The target was 2-hydroxy-3-oxopropionate reductase from Moorella humiferrea, in a sequence that may represent only one domain of the enzyme. The site spanned the ends of two helices, the loops following them and a neighbouring strand. The binder was a nanobody, numbered here sequentially along its chain.

Target sequence: MKFGFIGLGKMGGGLARNLIRSGYEVKLYDLNPAAIEASLKVGGKKADSAAEAASDVDALFTSLPLPQDLKNLLLGENGLYNVMKVGSTLIDVSTIVTLPRFVGHRVKSV

Starting nanobody sequence: QVQLVESGGGLVQVGGSLRLSCVVSGSISSYYLMGWYRQAPGKRREMVADIDVDDDTNYAGSVKGRFTISRDNAKKTSYLQMNNVKPEDTGVYYCRLAGQDTYWGQGTQVTVSS

The predicted pose of the binder on its target:
């Protein structure tokens, strides 16, 4: 399984490293490039954009400081709703909410 | 092109020891994780041990104290020393190199005979 992970602060970074060590390929993105360094050291894959981190993944994890940040990421002008493949899952760990992928306005609550 | 080749698998008696090796060919990035994973028939592949570029190690609870991972940077090789093996350790063992790209070896069979 392939994962994307956006937001690699203290909480997000720890979870991302656990996923990497469990054998998953994890694409990492943060607005602050220094935030992903610890996860790169344990074999994470750098993404150059949020879109790259969300592309061709089975799940996208988000751990962002504010609900507004998640809203802007998903619903903004080039929002990730249009990038994520059909049937992929959004897992927002900042609110401990698991949502199905939203492309085509299909939503599945978890 | 990066390739990983495992060796050292085979038949080992319960309580015995076996050493697996994984040789990496090609160029490796500055940041990476080398790991060993195993898959028993009908089960999911599971992490056994890993080691990063700072030589920090992690182990699955089921192998802690019995298995040791190490690496030799000059030889681009990772080792898994398997001591006091149990029937539950039977499976195909895979070497993994995780980084900007992820690579897996072909697997080597370990069979623990009772």
């Amino acid at each position: 399984m392939k994962f994307g992970f956006i937001g690699l602060g203290k909480m997000g970074g720890g979870l991302a490293r656990n996923l990497i060590r469990s054998g998953y390929e994890v694409k990492l993105y943060d607005l602050n490039p220094a935030a992903i360094e610890a996860s790169l050291k344990v074999g994470g894959k750098k993404a150059d954009s949020a879109a790259e981190a969300a592309s061709d993944v089975d799940a996208l994890f988000t751990s962002l400081p504010l609900p507004q940040d998640l809203k802007n990421l998903l619903l903004g002008e080039n929002g990730l709703y249009n990038v994520m493949k059909v049937g992929s899952t959004l897992i927002d760990v900042s609110t401990i909410v698991t949502l199905p992928r939203f492309v085509g306005h299909r939503v599945k609550s978890v | 092109q990066v390739q990983l080749v495992e060796s050292g698998g085979g038949l080992v008696q319960v309580g015995g020891s076996l050493r697996l090796s994984c040789v990496v060919s090609g160029s490796i990035s500055s940041y990476y994780l080398m790991g060993w994973y195993r898959q028993a028939p009908g089960k999911r592949r599971e992490m056994v041990a890993d080691i990063d570029v700072d030589d920090d190690t992690n182990y699955a609870g089921s192998v802690k104290g019995r298995f040791t991972i190490s690496r030799d940077n000059a030889k681009k090789t990772s080792y898994l020393q398997m001591n006091n093996v149990k029937p539950e350790d039977t499976g195909v063992y895979y070497c993994r190199l995780a980084g900007q790209d992820t690579y897996w070896g072909q697997g080597t069979q370990v069979t623990v005979s009772s």

All structures and effects on binding described here came from computational prediction, not from experiment. Each variant was made from the running best and compared with it.

The first variant placed leucine instead of the binder's Val53, a CDR2 residue that only grazed target Lys41. Predicted affinity went down sharply, and no reliable binding arrangement emerged. The valine's marginal contact did not explain so large a loss. The starting design remained the running best.

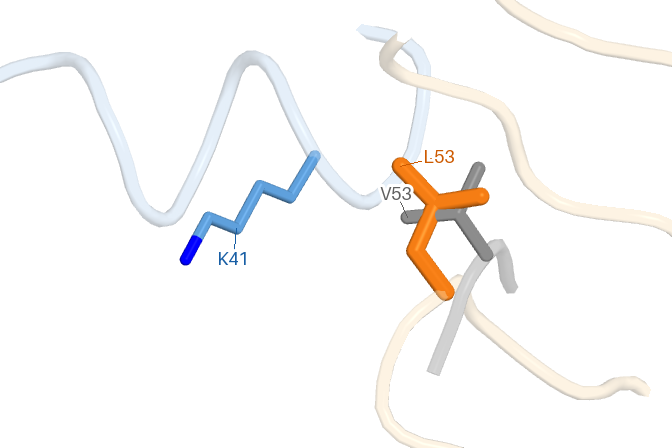
Leucine in place of Val53 near target Lys41, with the old side chain in gray, the new one in orange and target residues in blue. Throughout, dashed lines are the polar contacts of just the one model drawn; the text goes by what most predictions agree on, which may be fewer bonds.

The next variant had glutamine in place of Tyr31 in CDR1. The tyrosine hydrogen-bonded to target Glu37 and lay against Glu37, Leu40 and Lys41. Predicted recognition of the target was about equal to that of the running best. Glutamine kept only the contact with Lys41, suggesting that the tyrosine's other interactions were dispensable in this design. The replacement was not adopted.

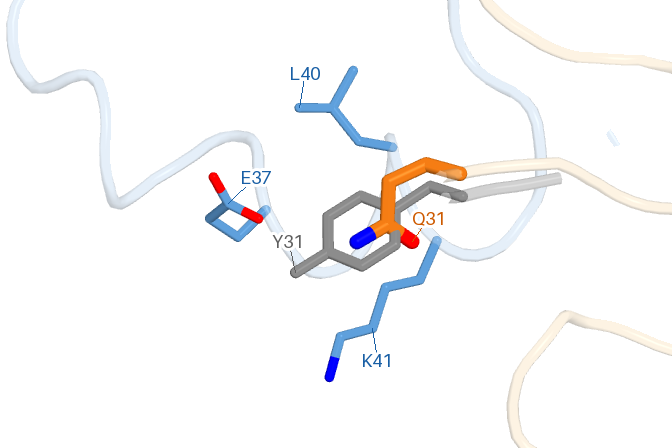
Glutamine in place of Tyr31, with target Glu37, Leu40 and Lys41.

In CDR3, glycine was put in place of Gln100, which rested against target Lys45 and hydrogen-bonded to the backbone of Lys46. The modelled effect was to improve binding. Gly100 formed a backbone-to-backbone hydrogen bond with target Gly43. Binder Thr102 gained a backbone hydrogen bond to target Glu25, and framework Trp104 met target Gly23, although binder Asp101 came close to the like-charged Glu25. Glycine's flexibility probably let the loop settle differently against the target. This variant became the running best.

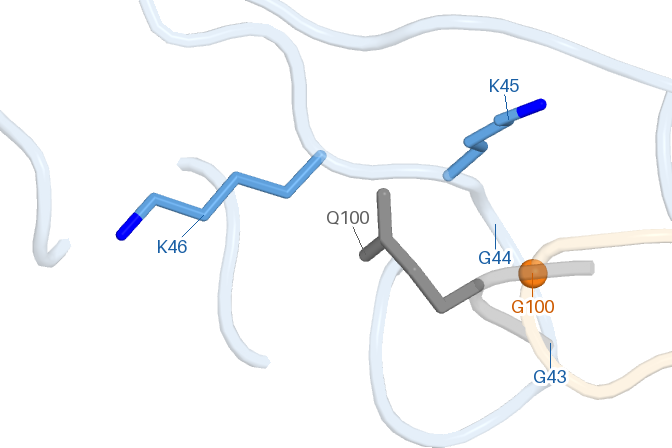
Glycine in place of Gln100, with target Gly43, Gly44, Lys45 and Lys46.

Arginine was then tried in place of Leu33, a CDR1 residue in contact with target Arg21 and Val42. Predicted affinity fell steeply, and the complex could not be modelled with confidence. A long, positive side chain was probably ill suited to a space between a hydrophobic valine and another arginine. Leucine was retained.

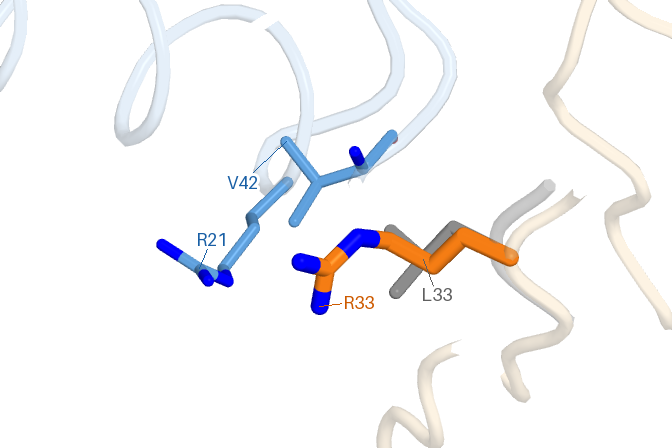
Arginine in place of Leu33, laid onto the earlier design's pose, with target Arg21 and Val42.

Another variant had methionine in place of the same Leu33, between target Arg21 and Val42. Predicted recognition was poorer than in the running best. Methionine still touched Val42 but lost Arg21. Hydrophobicity alone appeared insufficient, and the branched shape of leucine may have been what let it meet both residues. The replacement was dropped.

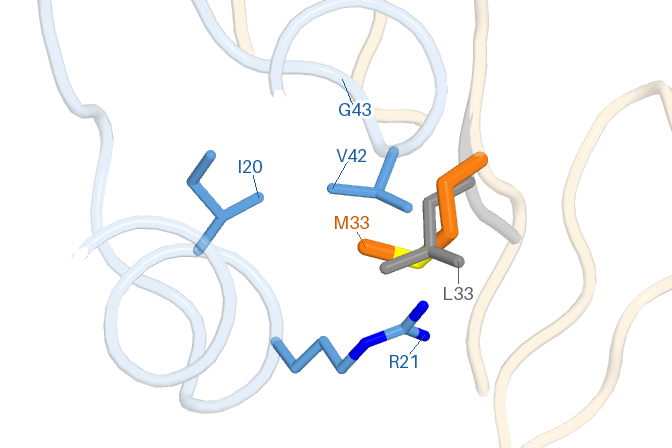
Methionine in place of Leu33, with target Ile20, Arg21, Val42 and Gly43.

Valine was next put in place of Thr102 in CDR3, whose contact was the backbone hydrogen bond to target Glu25. The computed effect was a large reduction in binding, with no dependable placement of the nanobody. Valine resembles threonine in shape and could in principle make the same backbone bond, so the contacts did not explain the result. The running best was unchanged.

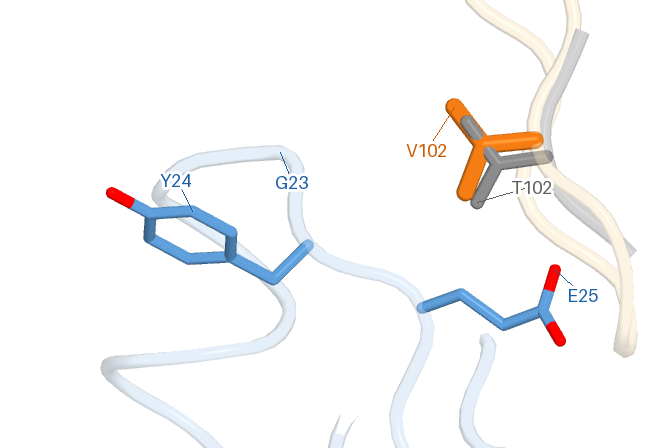
Valine in place of Thr102, with target Gly23, Tyr24 and Glu25.

Tyrosine was also tested in place of Thr102, the residue bonded to target Glu25. Predicted affinity went up. Tyr102 lay against target Glu25, Val26, Gly44 and Lys45 and hydrogen-bonded to the backbones of Val26 and Lys45. Binder Asp101 now touched Lys45 and was no longer close to Glu25. On the other hand, binder Gly100 lost its bond to target Gly43, and binder Tyr31 lost some contact with target Glu37. The long aromatic side chain, with its hydroxyl tip, probably bridged the target's strand and loop in a way the short threonine and valine could not. This variant became the running best.

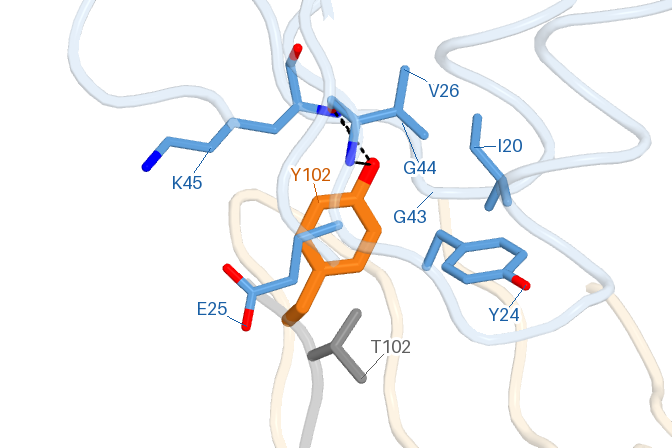
Tyrosine in place of Thr102, with target Ile20, Tyr24, Glu25, Val26, Gly43, Gly44 and Lys45.

The following variant combined valine in place of Met34 in CDR1 with serine in place of Gly99 in CDR3. Met34 had no consistent target contact, while Gly99 shared a backbone hydrogen bond with target Gly43. Predicted recognition was improved over the running best. Val34 likewise made no regular contact, and Ser99 kept the backbone bond. Binder Gly100 regained its bond to Gly43, and Tyr102 also reached target Ile20. A subtle adjustment of CDR3 was a plausible cause, but the gain could not be assigned to either replacement alone. Both were carried forward.

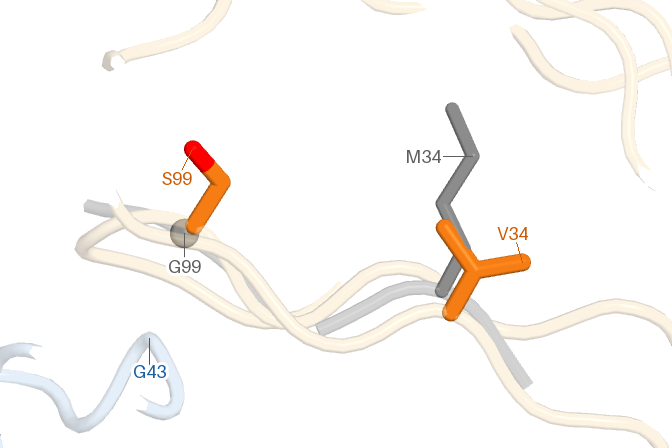
Serine in place of Gly99, in the variant that also had valine in place of Met34, with target Gly43.

Lysine was then put in place of the binder's Ser99, whose backbone bonded to target Gly43. The modelled effect was to reduce binding greatly, and no credible complex was obtained. Since glycine and serine had both been accommodated, this close backbone approach may have left little room for a long, charged side chain. Serine stayed.

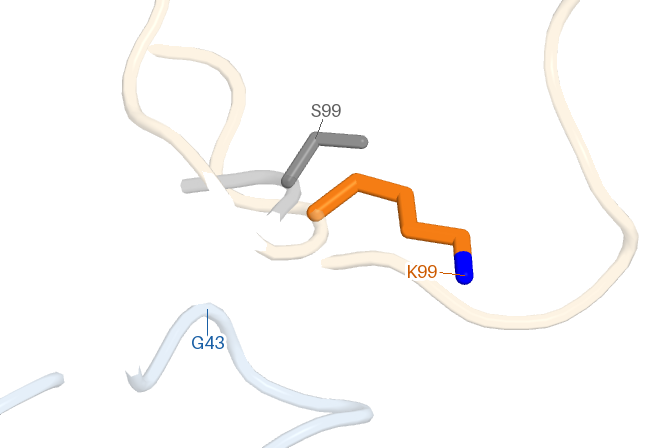
Lysine in place of Ser99, with target Gly43.

The next variant had tyrosine in place of Leu33, which still touched target Arg21 and Val42. Predicted affinity dropped substantially. Tyr33 contacted Val42 and Gly43 but not Arg21, and the interface rearranged. Binder Arg44, Asp52 and Val53 gained contacts with target Tyr24, Val42 and Lys41, respectively. Binder Tyr31 lost target Leu40 and Lys41, and Ser99 lost its bond to target Gly43. The ring was probably too bulky for the leucine's space, and the new contacts did not compensate. The variant was discarded.

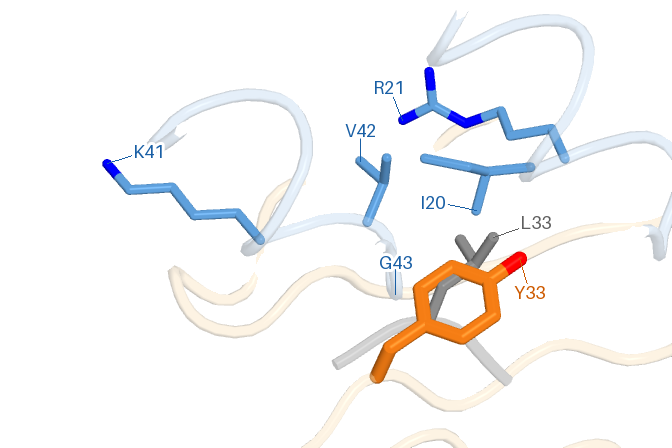
Tyrosine in place of Leu33, with target Ile20, Arg21, Lys41, Val42 and Gly43.

Phenylalanine in place of Tyr32 in CDR1 was paired with glycine in place of Arg96 in CDR3. Tyr32 only brushed target Lys41, Val42 and Gly43, whereas Arg96 hydrogen-bonded to the backbones of target Ile20 and Tyr24 and lay against Gly23. Predicted recognition was far poorer than in the running best, and the binding mode was unresolved. Losing the arginine, which is well suited to donating hydrogen bonds to exposed backbone carbonyls, seemed the likelier cause, though neither replacement was tested alone. Neither was kept.

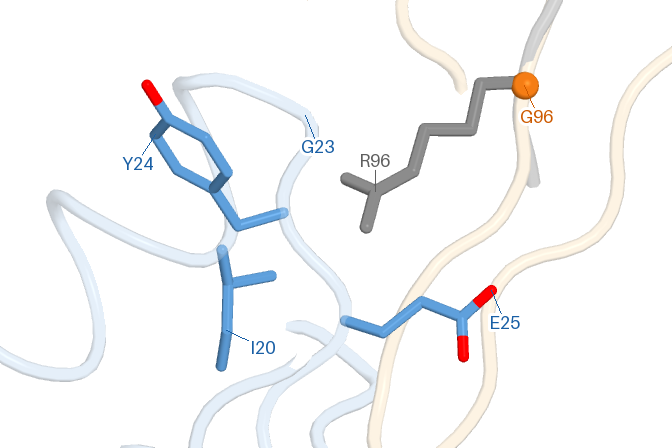
Glycine in place of Arg96, laid onto the earlier design's pose, with target Ile20, Gly23, Tyr24 and Glu25.

Isoleucine was tried in place of Tyr31, which hydrogen-bonded to target Glu37 and touched Glu37, Leu40 and Lys41. The computed effect was to weaken binding severely, leaving no trustworthy model of the complex. Glutamine had been tolerated here, albeit in the starting design, so the ring itself was not necessarily required. A branched, nonpolar side chain may simply have suited this largely charged helix surface poorly. Tyrosine was retained.

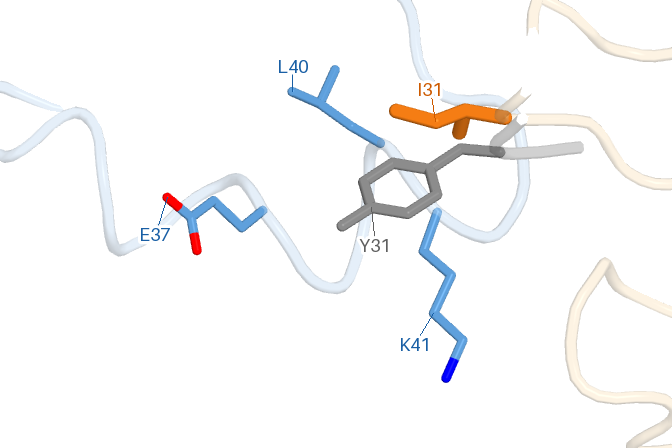
Isoleucine in place of Tyr31, with target Glu37, Leu40 and Lys41.

A further variant had lysine in place of Tyr31 and serine in place of Tyr102. Tyr31 lay on the target helix at Glu37, Leu40 and Lys41, and Tyr102 spanned target Ile20, Glu25, Val26, Gly44 and Lys45. Predicted affinity went down. Lys31 made no lasting contact, and Ser102 reached only Glu25. Binder Asp52 and Val53 gained contacts with target Val42 and Lys41, but binder Leu33 lost target Arg21, and Ala98 and Ser99 lost target Gly43. Removal of either tyrosine could have contributed to the decline. The running best stood.

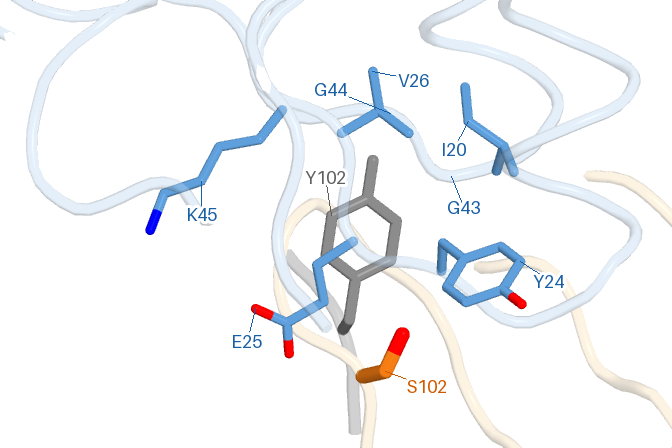
Serine in place of Tyr102, with target Ile20, Tyr24, Glu25, Val26, Gly43, Gly44 and Lys45.

Serine in place of Tyr102 was also combined with glutamine in place of Gly100. The tyrosine bridged the target's strand and loop, and the glycine shared a backbone bond with target Gly43. Predicted recognition was much poorer than in the running best. Gln100 bonded to the backbones of target Gly44 and Lys46 instead, and Ser102 again reached only Glu25. Binder Asp50 gained contact with target Arg21, while Ser99 lost its bond to Gly43 and Asp101 no longer rested against target Lys45. The pair undid features of two earlier gains, so both replacements probably contributed. Neither was adopted.

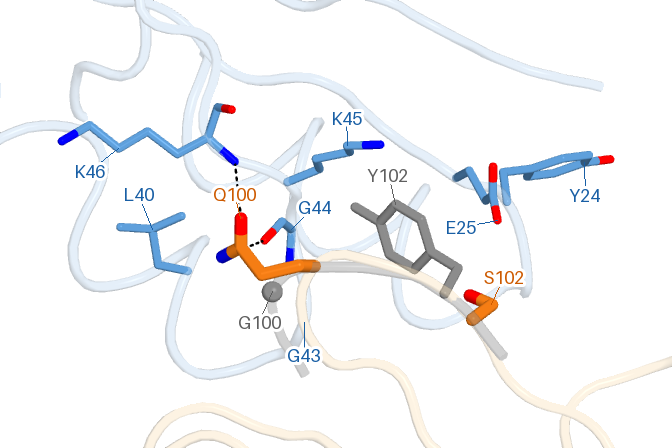
Serine in place of Tyr102 and glutamine in place of Gly100, with target Tyr24, Glu25, Leu40, Gly43, Gly44, Lys45 and Lys46.

Isoleucine was put in place of Asp101, a CDR3 residue that lay against target Lys45 and formed a salt bridge with it. The modelled effect was a large reduction in binding, and no convincing bound arrangement was found. A nonpolar side chain could not pair with the lysine's positive charge, which probably accounted for the loss. Aspartate stayed.

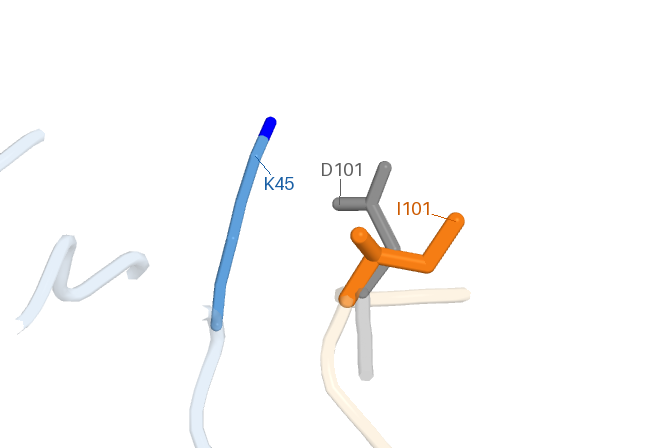
Isoleucine in place of Asp101, laid onto the earlier design's pose, with target Lys45.

Glutamine was tested in place of Leu33, the binder's contact with target Arg21 and Val42. Predicted affinity fell sharply, and the nanobody's position became uncertain. A polar amide was probably a poor partner for the valine and the nonpolar stem of the arginine. Together with arginine, methionine and tyrosine, this suggested that both shape and hydrophobicity mattered here. Leucine was again retained.

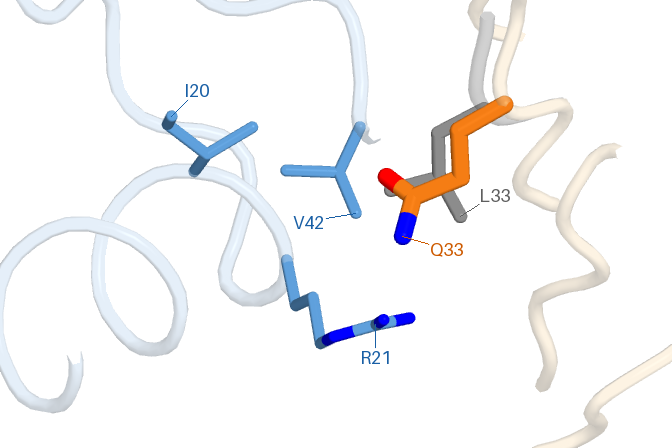
Glutamine in place of Leu33, laid onto the earlier design's pose, with target Ile20, Arg21 and Val42.

Lysine in place of Tyr31 was then paired with glutamate in place of Asn58 in CDR2. Tyr31 contacted target Glu37, Leu40 and Lys41, while Asn58 by now only skimmed target Arg21. Predicted recognition was far poorer than in the running best, with no reliable model of the complex. Each new charge had a potential opposite partner nearby on the target, Glu37 for the lysine and Arg21 for the glutamate, but proximity was evidently not enough. Lys31 may also have been repelled by target Lys41, although the two replacements could not be separated. Neither was kept.

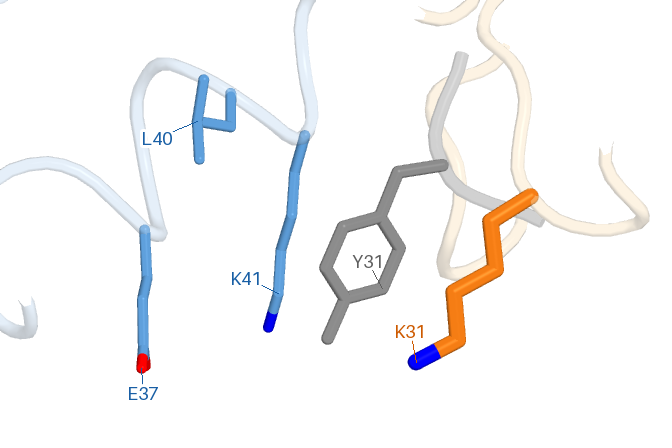
Lysine in place of Tyr31, with target Glu37, Leu40 and Lys41.

The best design overall carried valine in place of Met34, serine in place of Gly99, glycine in place of Gln100 and tyrosine in place of Thr102. It was predicted to bind far better than the starting design, and its interface was modelled with confidence.

Final nanobody sequence: QVQLVESGGGLVQVGGSLRLSCVVSGSISSYYLVGWYRQAPGKRREMVADIDVDDDTNYAGSVKGRFTISRDNAKKTSYLQMNNVKPEDTGVYYCRLASGDYYWGQGTQVTVSS

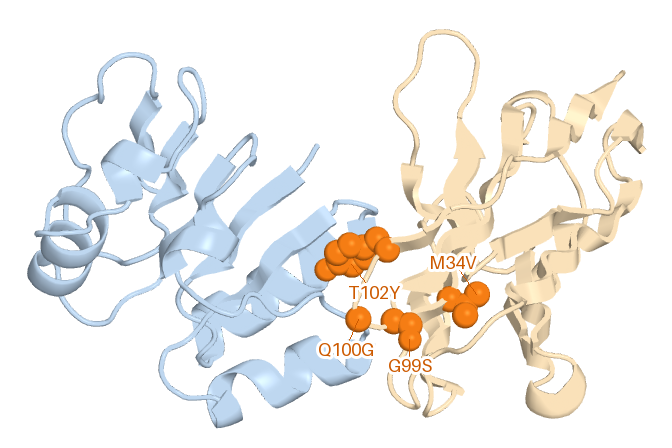
The whole final complex, with the target in pale blue, the binder in pale orange and the side chains that differ from the start as orange spheres.

The predictions favored a binder whose CDR3 lay close along the target loop from Gly43 to Lys45. This meant small residues at binder positions 99 and 100 for backbone bonding to Gly43, aspartate at 101 to pair with Lys45, and tyrosine at 102 to bridge the loop and the strand at Glu25 and Val26. They also favored leucine at binder position 33, between target Arg21 and Val42, and a side chain such as tyrosine at 31, where glutamine was tolerated in the starting design. Binder Arg96 appeared worth keeping for its bonds to the target backbone, though it was only replaced as part of a pair. Binder Tyr37 and Asp50 at target Arg21, Ala98 at Gly43 and Trp104 at Gly23 completed the interface but were never varied. The predictions disfavored every alternative tried at 33, lysine at 99, isoleucine at 31 or 101, and even the seemingly mild replacements of valine at 102 and leucine at 53.